Substitutions in a minibinder against GEO07854p1

The target is GEO07854p1, from the melanogaster subgroup: MEDDEKMDIMRKAFQMFDTQKTGFIETLRLKTILNSMGQMFDDSELQALIDDNDPEDTGKVNFDGFCSIAAHFLEEEDAEAIQKELKEAFRLYDREGNGYITTSTLKEILAALDDKLSSSDLDGIIAEIDTDGSGTVDFDEFMEMMAGE

The starting design is a 94-residue minibinder: SEEAEWLAHMDDLLEQVRAKIRALSKVGVDTKSFDQIFRKFERKAAEIKEEARRGDPDALRKIKYLVWMLNLFLFVATHRHAAAVAELRRLGFN

In silico complex, binder last:
Amino acid sequence: MEDDEKMDIMRKAFQMFDTQKTGFIETLRLKTILNSMGQMFDDSELQALIDDNDPEDTGKVNFDGFCSIAAHFLEEEDAEAIQKELKEAFRLYDREGNGYITTSTLKEILAALDDKLSSSDLDGIIAEIDTDGSGTVDFDEFMEMMAGE
Amino acid sequence: SEEAEWLAHMDDLLEQVRAKIRALSKVGVDTKSFDQIFRKFERKAAEIKEEARRGDPDALRKIKYLVWMLNLFLFVATHRHAAAVAELRRLGFN
Repeated sequence: MEDDEKMDIMRKAFQMFDTQKTGFIETLRLKTILNSMGQMFDDSELQALIDDNDPEDTGKVNFDGFCSIAAHFLEEEDAEAIQKELKEAFRLYDREGNGYITTSTLKEILAALDDKLSSSDLDGIIAEIDTDGSGTVDFDEFMEMMAGE
Repeated sequence: SEEAEWLAHMDDLLEQVRAKIRALSKVGVDTKSFDQIFRKFERKAAEIKEEARRGDPDALRKIKYLVWMLNLFLFVATHRHAAAVAELRRLGFN
């Protein structure tokens, strides 16, 4: 979801529930609003975000506070979706369910996909990833590479 | 030069990933997360191109690393596409 689309969704939701145009939404209503936006979460997770954005316990948040809370769940949803796709692809090469792919298997896959990457190139890249020399890449390391840096 | 050849290869992979994401969309897959990750790769590619233009001695290593990441991403997208095609084929022949 693009940032402009996220902001538009959040603005429409805020306006829908701020019917009297006070510029605030009661924190007690945030669960209902977020559920209407398709977000599922623990009550304690939401409460922590409310505490961060309503530290004086006024019982309400303005648009900026609402956006901070809602953006968290929208970003988490995007990460969960790609994580699911990557987990399924990961299982094609970890059929025994060990929770990792060997660097030797990963090297074979990449060499088959891109013949411009030499064995030496692949060894260098793998050495950067496998800093402890374990000879394995687990799913969390794989996700960190794909989703981050 | 070697750097220019690697830059061209990186661009080719970017285009291959873009094409695969379009193919995912055509077979009914929600590509939102793929699009978001791909945009990060595009931004990183643009940064690397500028660094290479300025003569950054680390540019070739960064190009190869991004090429590696693009191959992994293309691998994932390709498997997702194959799964989606298989599902459509199953549904279309019931």

The site is largely helical, with a hydrophobic surface that includes target Ile82, Leu86, Leu110, Ile125 and Met146, bordered by the acidic Glu85, Asp114, Asp121 and Glu128. The binder lays helix 3 along this surface, with helices 1 and 2 adding contacts. All structures and binding outcomes here are predictions from a modeled interface, not measurements.

Each step makes one or two substitutions in the reference, the best design so far, and is compared with it. Substitutions are carried forward only when the variant becomes the new reference.

Step 1. S33P and D35Y, both in helix 2, together have a positive predicted effect and give a new reference. Binder Ser33 only grazes target Ala81 and Ile82, whereas Pro33 rests against both and against Glu85, in a shifted pose. Neither Asp35 nor Tyr35 of the binder holds a steady contact at this stage. Proline's compact nonpolar ring may suit the patch, but the two substitutions cannot be separated.

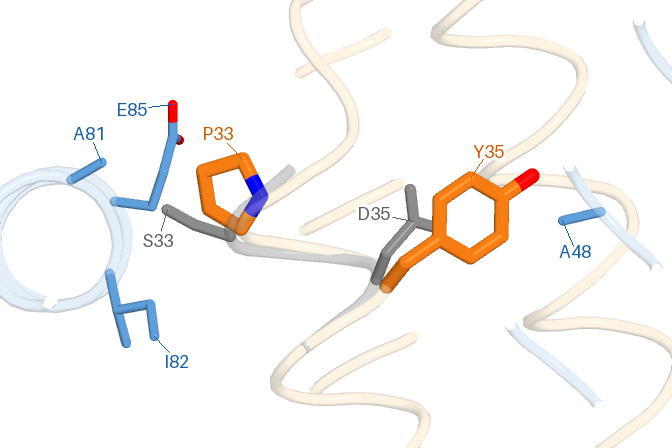
S33P and D35Y near target Ala81, Ile82 and Glu85, with the old binder laid onto the new pose, old side chains in gray, new ones in orange and target residues in blue. Only one of the repeated predictions is pictured each time, with dashes for its possible hydrogen bonds; the text counts only contacts that most of the models share.

Step 2. With N71E and L72V in helix 3, predicted affinity decreases. Binder Asn71 hydrogen-bonds to target Asp114, while Glu71 puts a negative charge beside that acid. Binder Val72 keeps leucine's contacts with target Tyr93, Leu110 and Met146 but loses a backbone hydrogen bond to Tyr93. Charge repulsion is a plausible cause, though either substitution could contribute.

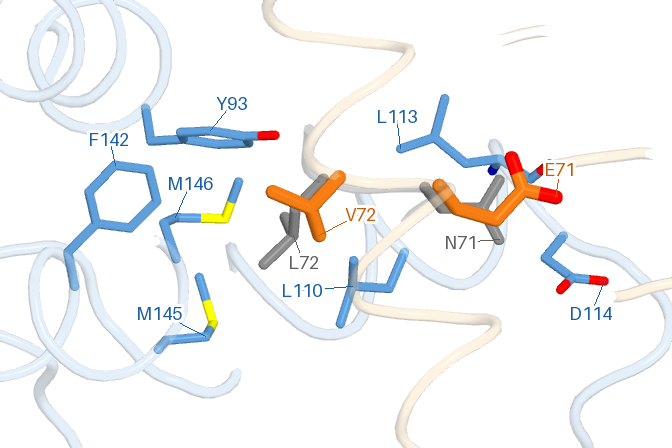
N71E and L72V with target residues including Tyr93, Leu110, Asp114 and Met146.

Step 3. R61V and F75R in helix 3 leave predicted affinity about the same, so the reference stays. Binder Val61 gives up arginine's salt bridge to target Glu128. Binder Arg75 touches target Leu92, Tyr93 and Leu113 as phenylalanine does, but brings its charge near target Arg95. Unless opposing effects cancel, neither the salt bridge nor the aromatic ring seems essential.

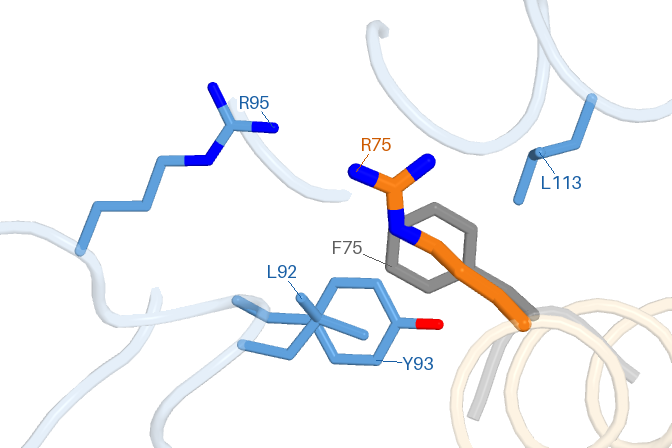
F75R beside target Leu92, Tyr93, Arg95 and Leu113.

Step 4. The predicted effect of F41M in helix 2 is neutral. Both side chains lie against target Met146, suggesting that a flexible hydrophobic group serves here as well as a ring.

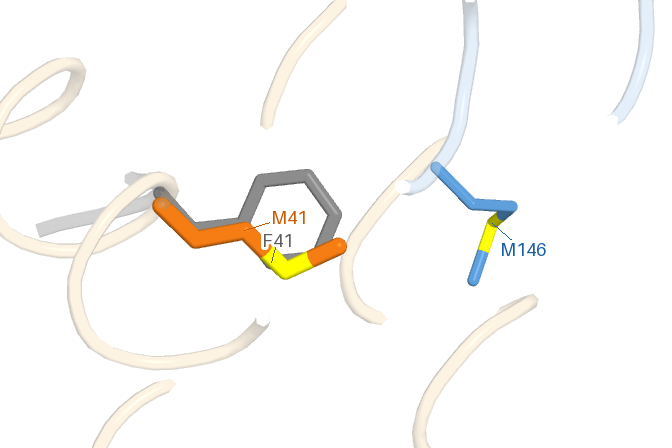
F41M next to target Met146.

Step 5. R22N in helix 1 roughly matches the reference in silico. Neither side chain engages the target consistently, which probably explains why removing the charge matters so little.

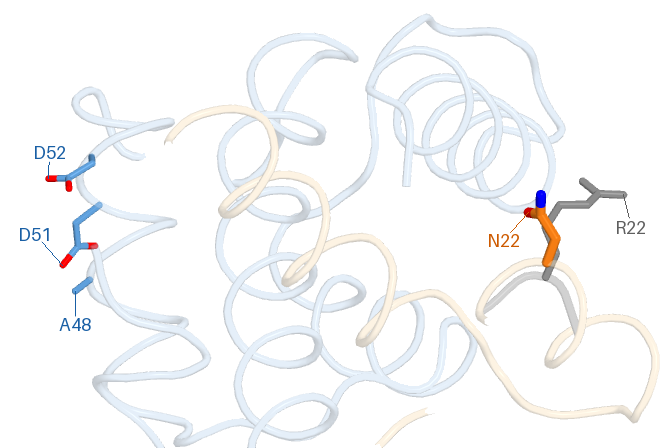
R22N with target Ala48, Asp51 and Asp52.

Step 6. K40M in helix 2 is predicted to diminish binding greatly. Binder Lys40 touches target Ala147 and hydrogen-bonds to its backbone. Methionine has a similar length but lacks the charged amino group, which may be an important anchor on this acidic target. The variant cannot be placed reliably on the target, so its contacts are unknown and the explanation is tentative.

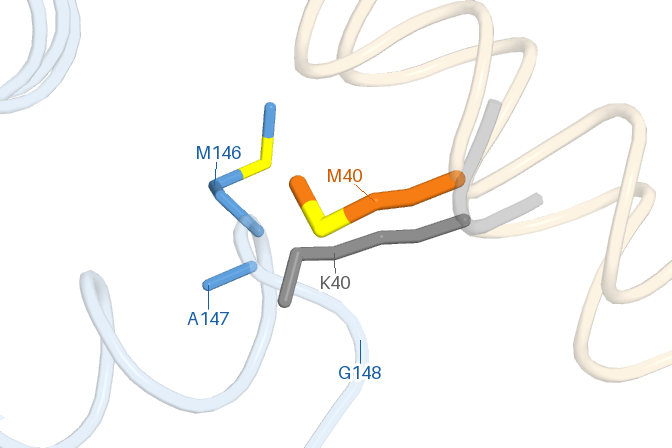
K40M with target Met146, Ala147 and Gly148.

Step 7. M69R in helix 3 outperforms the reference in silico and is carried forward. Binder Met69 makes nonpolar contact with target Met145 and Met146, whereas Arg69 hydrogen-bonds to the backbone of Met145 and Gly148. Arginine's guanidinium group can donate to several carbonyl oxygens at once, which likely suits the end of the target chain. Binder Gln36 also gains a hydrogen bond to the backbone of target Asp78.

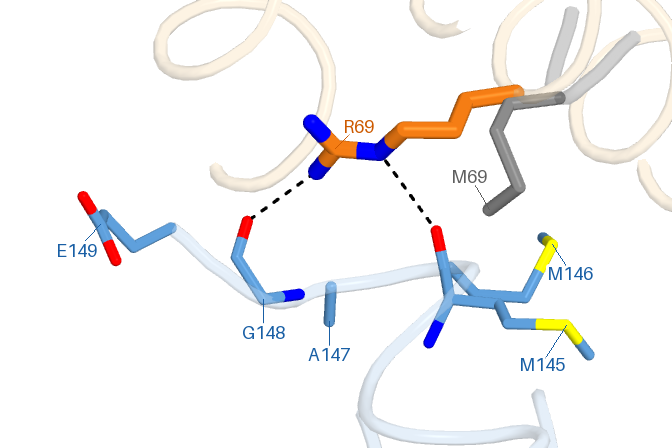
M69R alongside the target segment from Met145 to Glu149.

Step 8. For P33L in helix 2, predicted affinity is lower. Binder Leu33 keeps the contact with target Ala81 but trades Ile82 and Glu85 for Asp78, and binder Gln36 loses its bond to the Asp78 backbone. The larger side chain appears to seat this part of the helix less well than proline does.

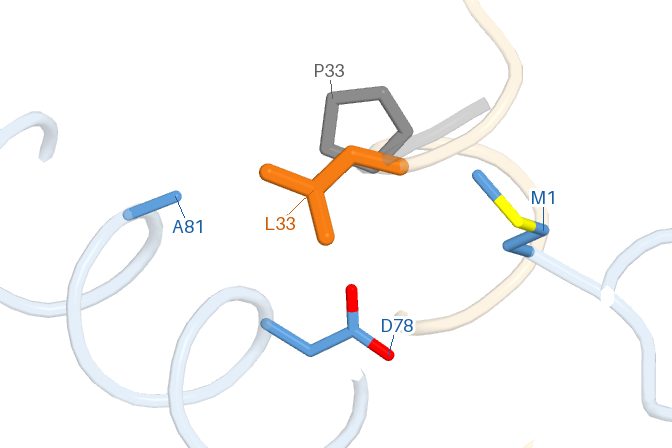
P33L near target Asp78 and Ala81, with the old binder laid onto the new pose.

Step 9. W6M in helix 1 makes no clear difference to predicted affinity. Methionine preserves tryptophan's contacts with target Lys116 and Leu117, so this loop does not seem to need a large aromatic partner.

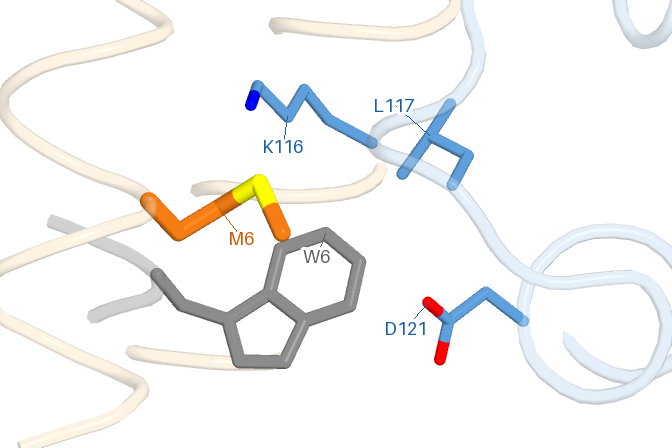
W6M with target Lys116, Leu117 and Asp121.

Step 10. R69Y in helix 3 underperforms in silico. Binder Tyr69 leans on target Met145 but makes neither of arginine's hydrogen bonds to the target backbone. Methionine and tyrosine both offer packing here and both rank below arginine, which supports the inference that its polar interactions matter.

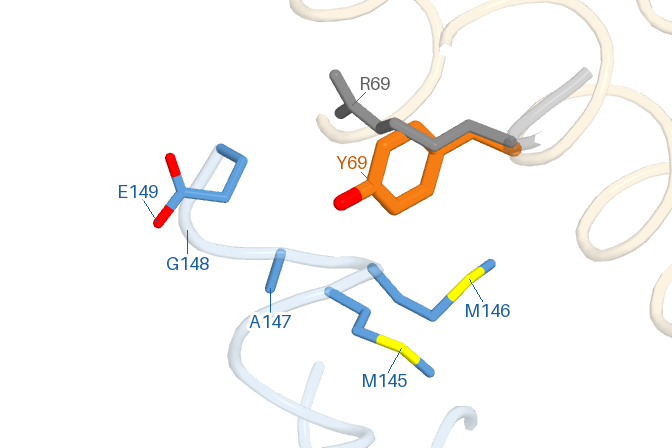
R69Y alongside target Met145 through Glu149.

Step 11. With K44R in helix 2, predicted affinity is essentially unchanged. Binder Lys44 only brushes target Glu149, and Arg44 finds no lasting partner. Keeping the same charge at the edge of the interface would be expected to do little.

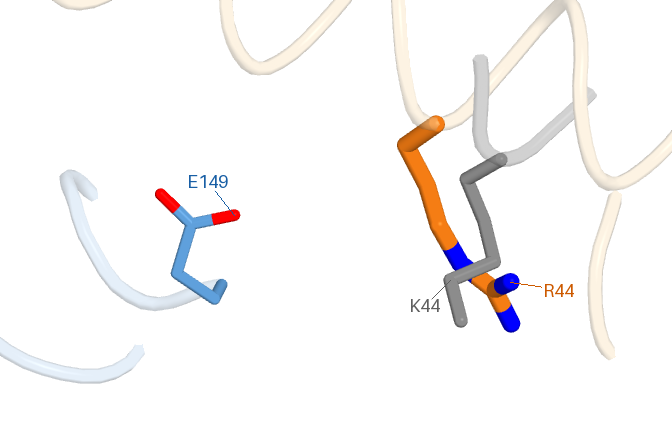
K44R and target Glu149.

Step 12. The predicted effect of R80M in helix 3 is negative. Binder Arg80 forms a salt bridge with target Glu85, while the uncharged methionine makes only marginal contact with it. Losing that charge pair is the likely cost.

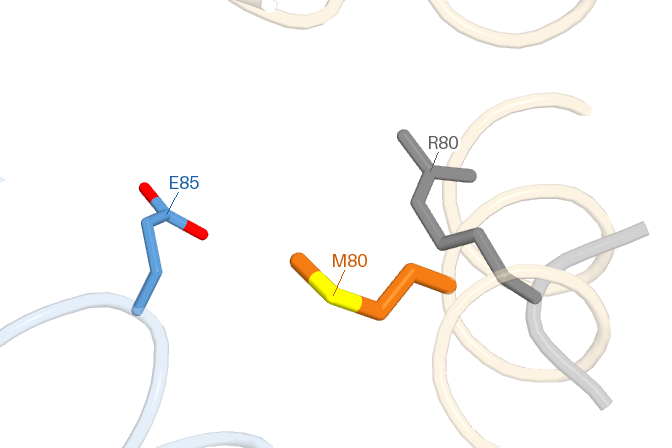
R80M opposite target Glu85.

Step 13. R80L, at the same position, also lowers predicted affinity. Leucine scarcely reaches target Glu85, and binder Lys40 loses a salt bridge to target Glu77. The agreement between two different hydrophobic replacements suggests that Glu85 needs a positively charged partner.

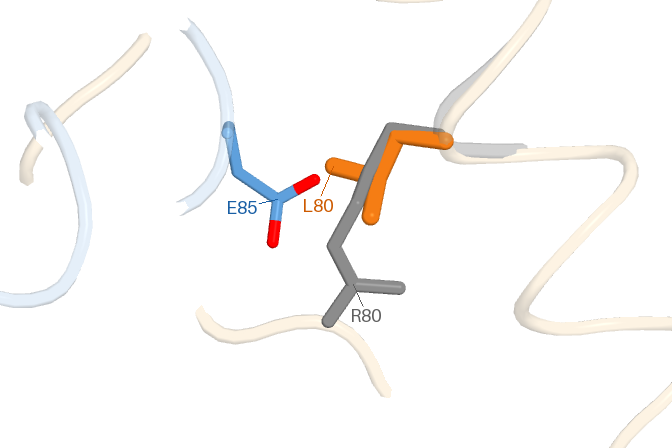
R80L opposite target Glu85, with the old binder laid onto the new pose.

Step 14. F75D in helix 3 is predicted to boost binding greatly, and this variant becomes the reference. Binder Phe75 sits against target Tyr93, Ile109 and Leu113, while Asp75 keeps the Leu113 contact and hydrogen-bonds to Tyr93. Step 3 suggests that the ring is dispensable and places target Arg95 nearby, so a small acid may suit both the tyrosine hydroxyl and the local charge. More distant changes may also contribute: binder Lys40 and Arg43 gain salt bridges to target Glu149, although binder Tyr65 and Trp68 lose some hydrophobic contacts.

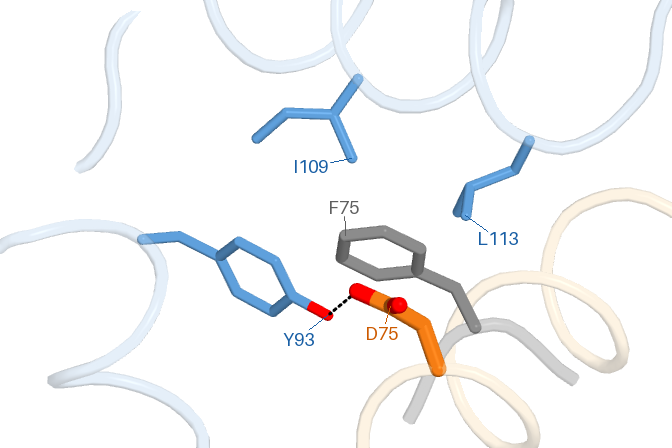
F75D beside target Tyr93, Ile109 and Leu113.

Step 15. With F73W in helix 3, predicted affinity decreases. Binder Phe73 touches target Met146, and Trp73 adds contacts with target Glu85 and Leu86 and a hydrogen bond to the Met146 backbone. These local gains do not explain the result. The bulkier ring may disturb the fit elsewhere, since binder Arg18 loses a salt bridge to target Asp42 and binder Arg22 loses contact with target Ser44.

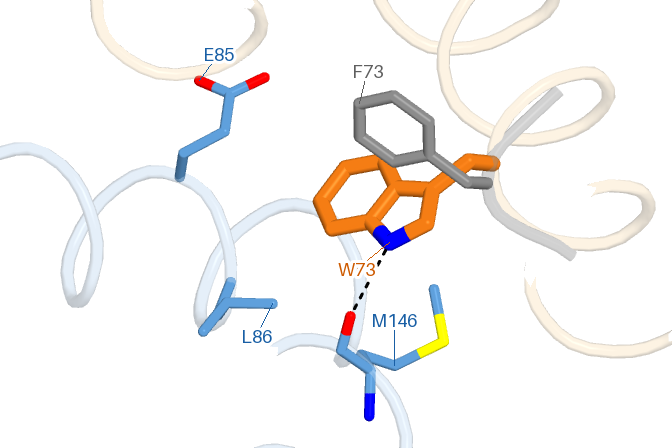
F73W with target Glu85, Leu86 and Met146.

Step 16. R61Y in helix 3 performs on a par with the reference in silico. Binder Tyr61 lies against target Glu128 in place of arginine's salt bridge. As in step 3, this charge pair appears optional, unlike the one at binder position 80.

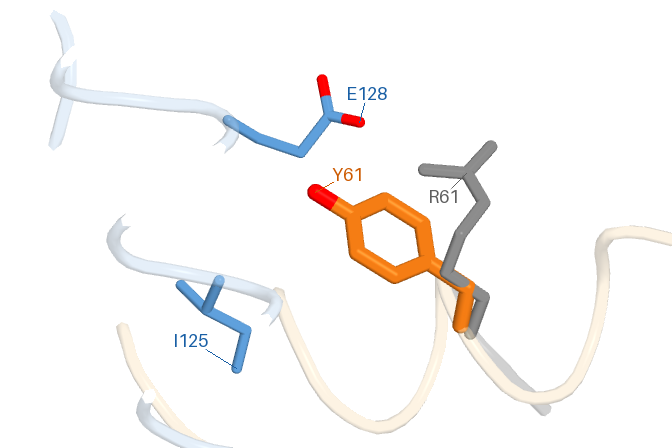
R61Y near target Ile125 and Glu128.

Step 17. With W68A in helix 3, predicted affinity increases, and the substitution is kept. Binder Trp68 contacts target Leu110, Ile125, Ile129 and Met145, of which alanine retains only Leu110 and Ile125. However, binder Tyr65 regains target Ile125 and Ile129, and binder Leu72 reaches target Leu106. Removing the bulky ring plausibly lets its neighbors settle further into the hydrophobic surface.

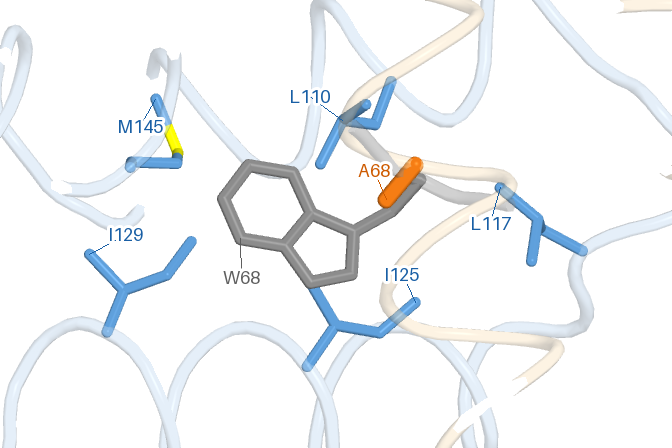
W68A among target Leu110, Leu117, Ile125, Ile129 and Met145.

The best design of the series carries S33P, D35Y, W68A, M69R and F75D. Its interface is modeled with confidence, and its predicted affinity is far higher than that of the start.

Its sequence is: SEEAEWLAHMDDLLEQVRAKIRALSKVGVDTKPFYQIFRKFERKAAEIKEEARRGDPDALRKIKYLVARLNLFLDVATHRHAAAVAELRRLGFN

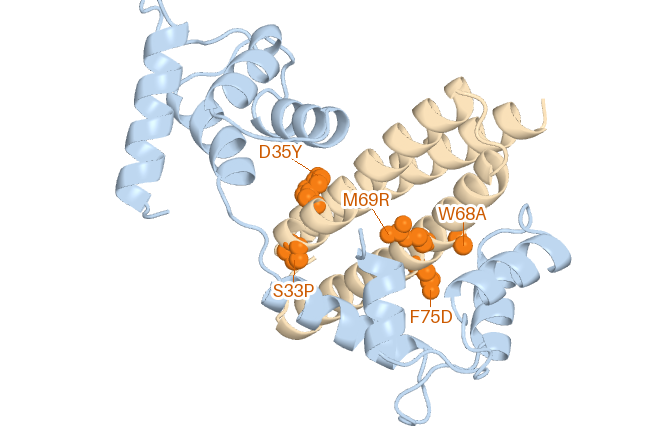
The whole final complex, with the target in pale blue, the binder in pale orange and the side chains that differ from the start as orange spheres.

The predictions favor a binder whose helix 3 covers the target's hydrophobic surface without excess bulk. At binder positions 68 and 73, alanine and phenylalanine respectively are preferred to tryptophan, with Tyr65 and Leu72 supplying nearby packing. On helix 2, proline is favored over leucine at position 33, while the separate contribution of Tyr35 is untested.

Around that core, the predictions favor specific polar partners: binder Asp75 for target Tyr93, binder Arg69 for the backbone of target Met145 and Gly148, binder Arg80 for target Glu85, and binder Lys40 near target Glu77 and Ala147. Binder positions 6, 22, 41, 44 and 61 tolerate the replacements tried. The changes to avoid are hydrophobic or aromatic replacements for the positive side chains at positions 40, 69 and 80, and probably an acid at position 71, where neutral asparagine hydrogen-bonds to target Asp114.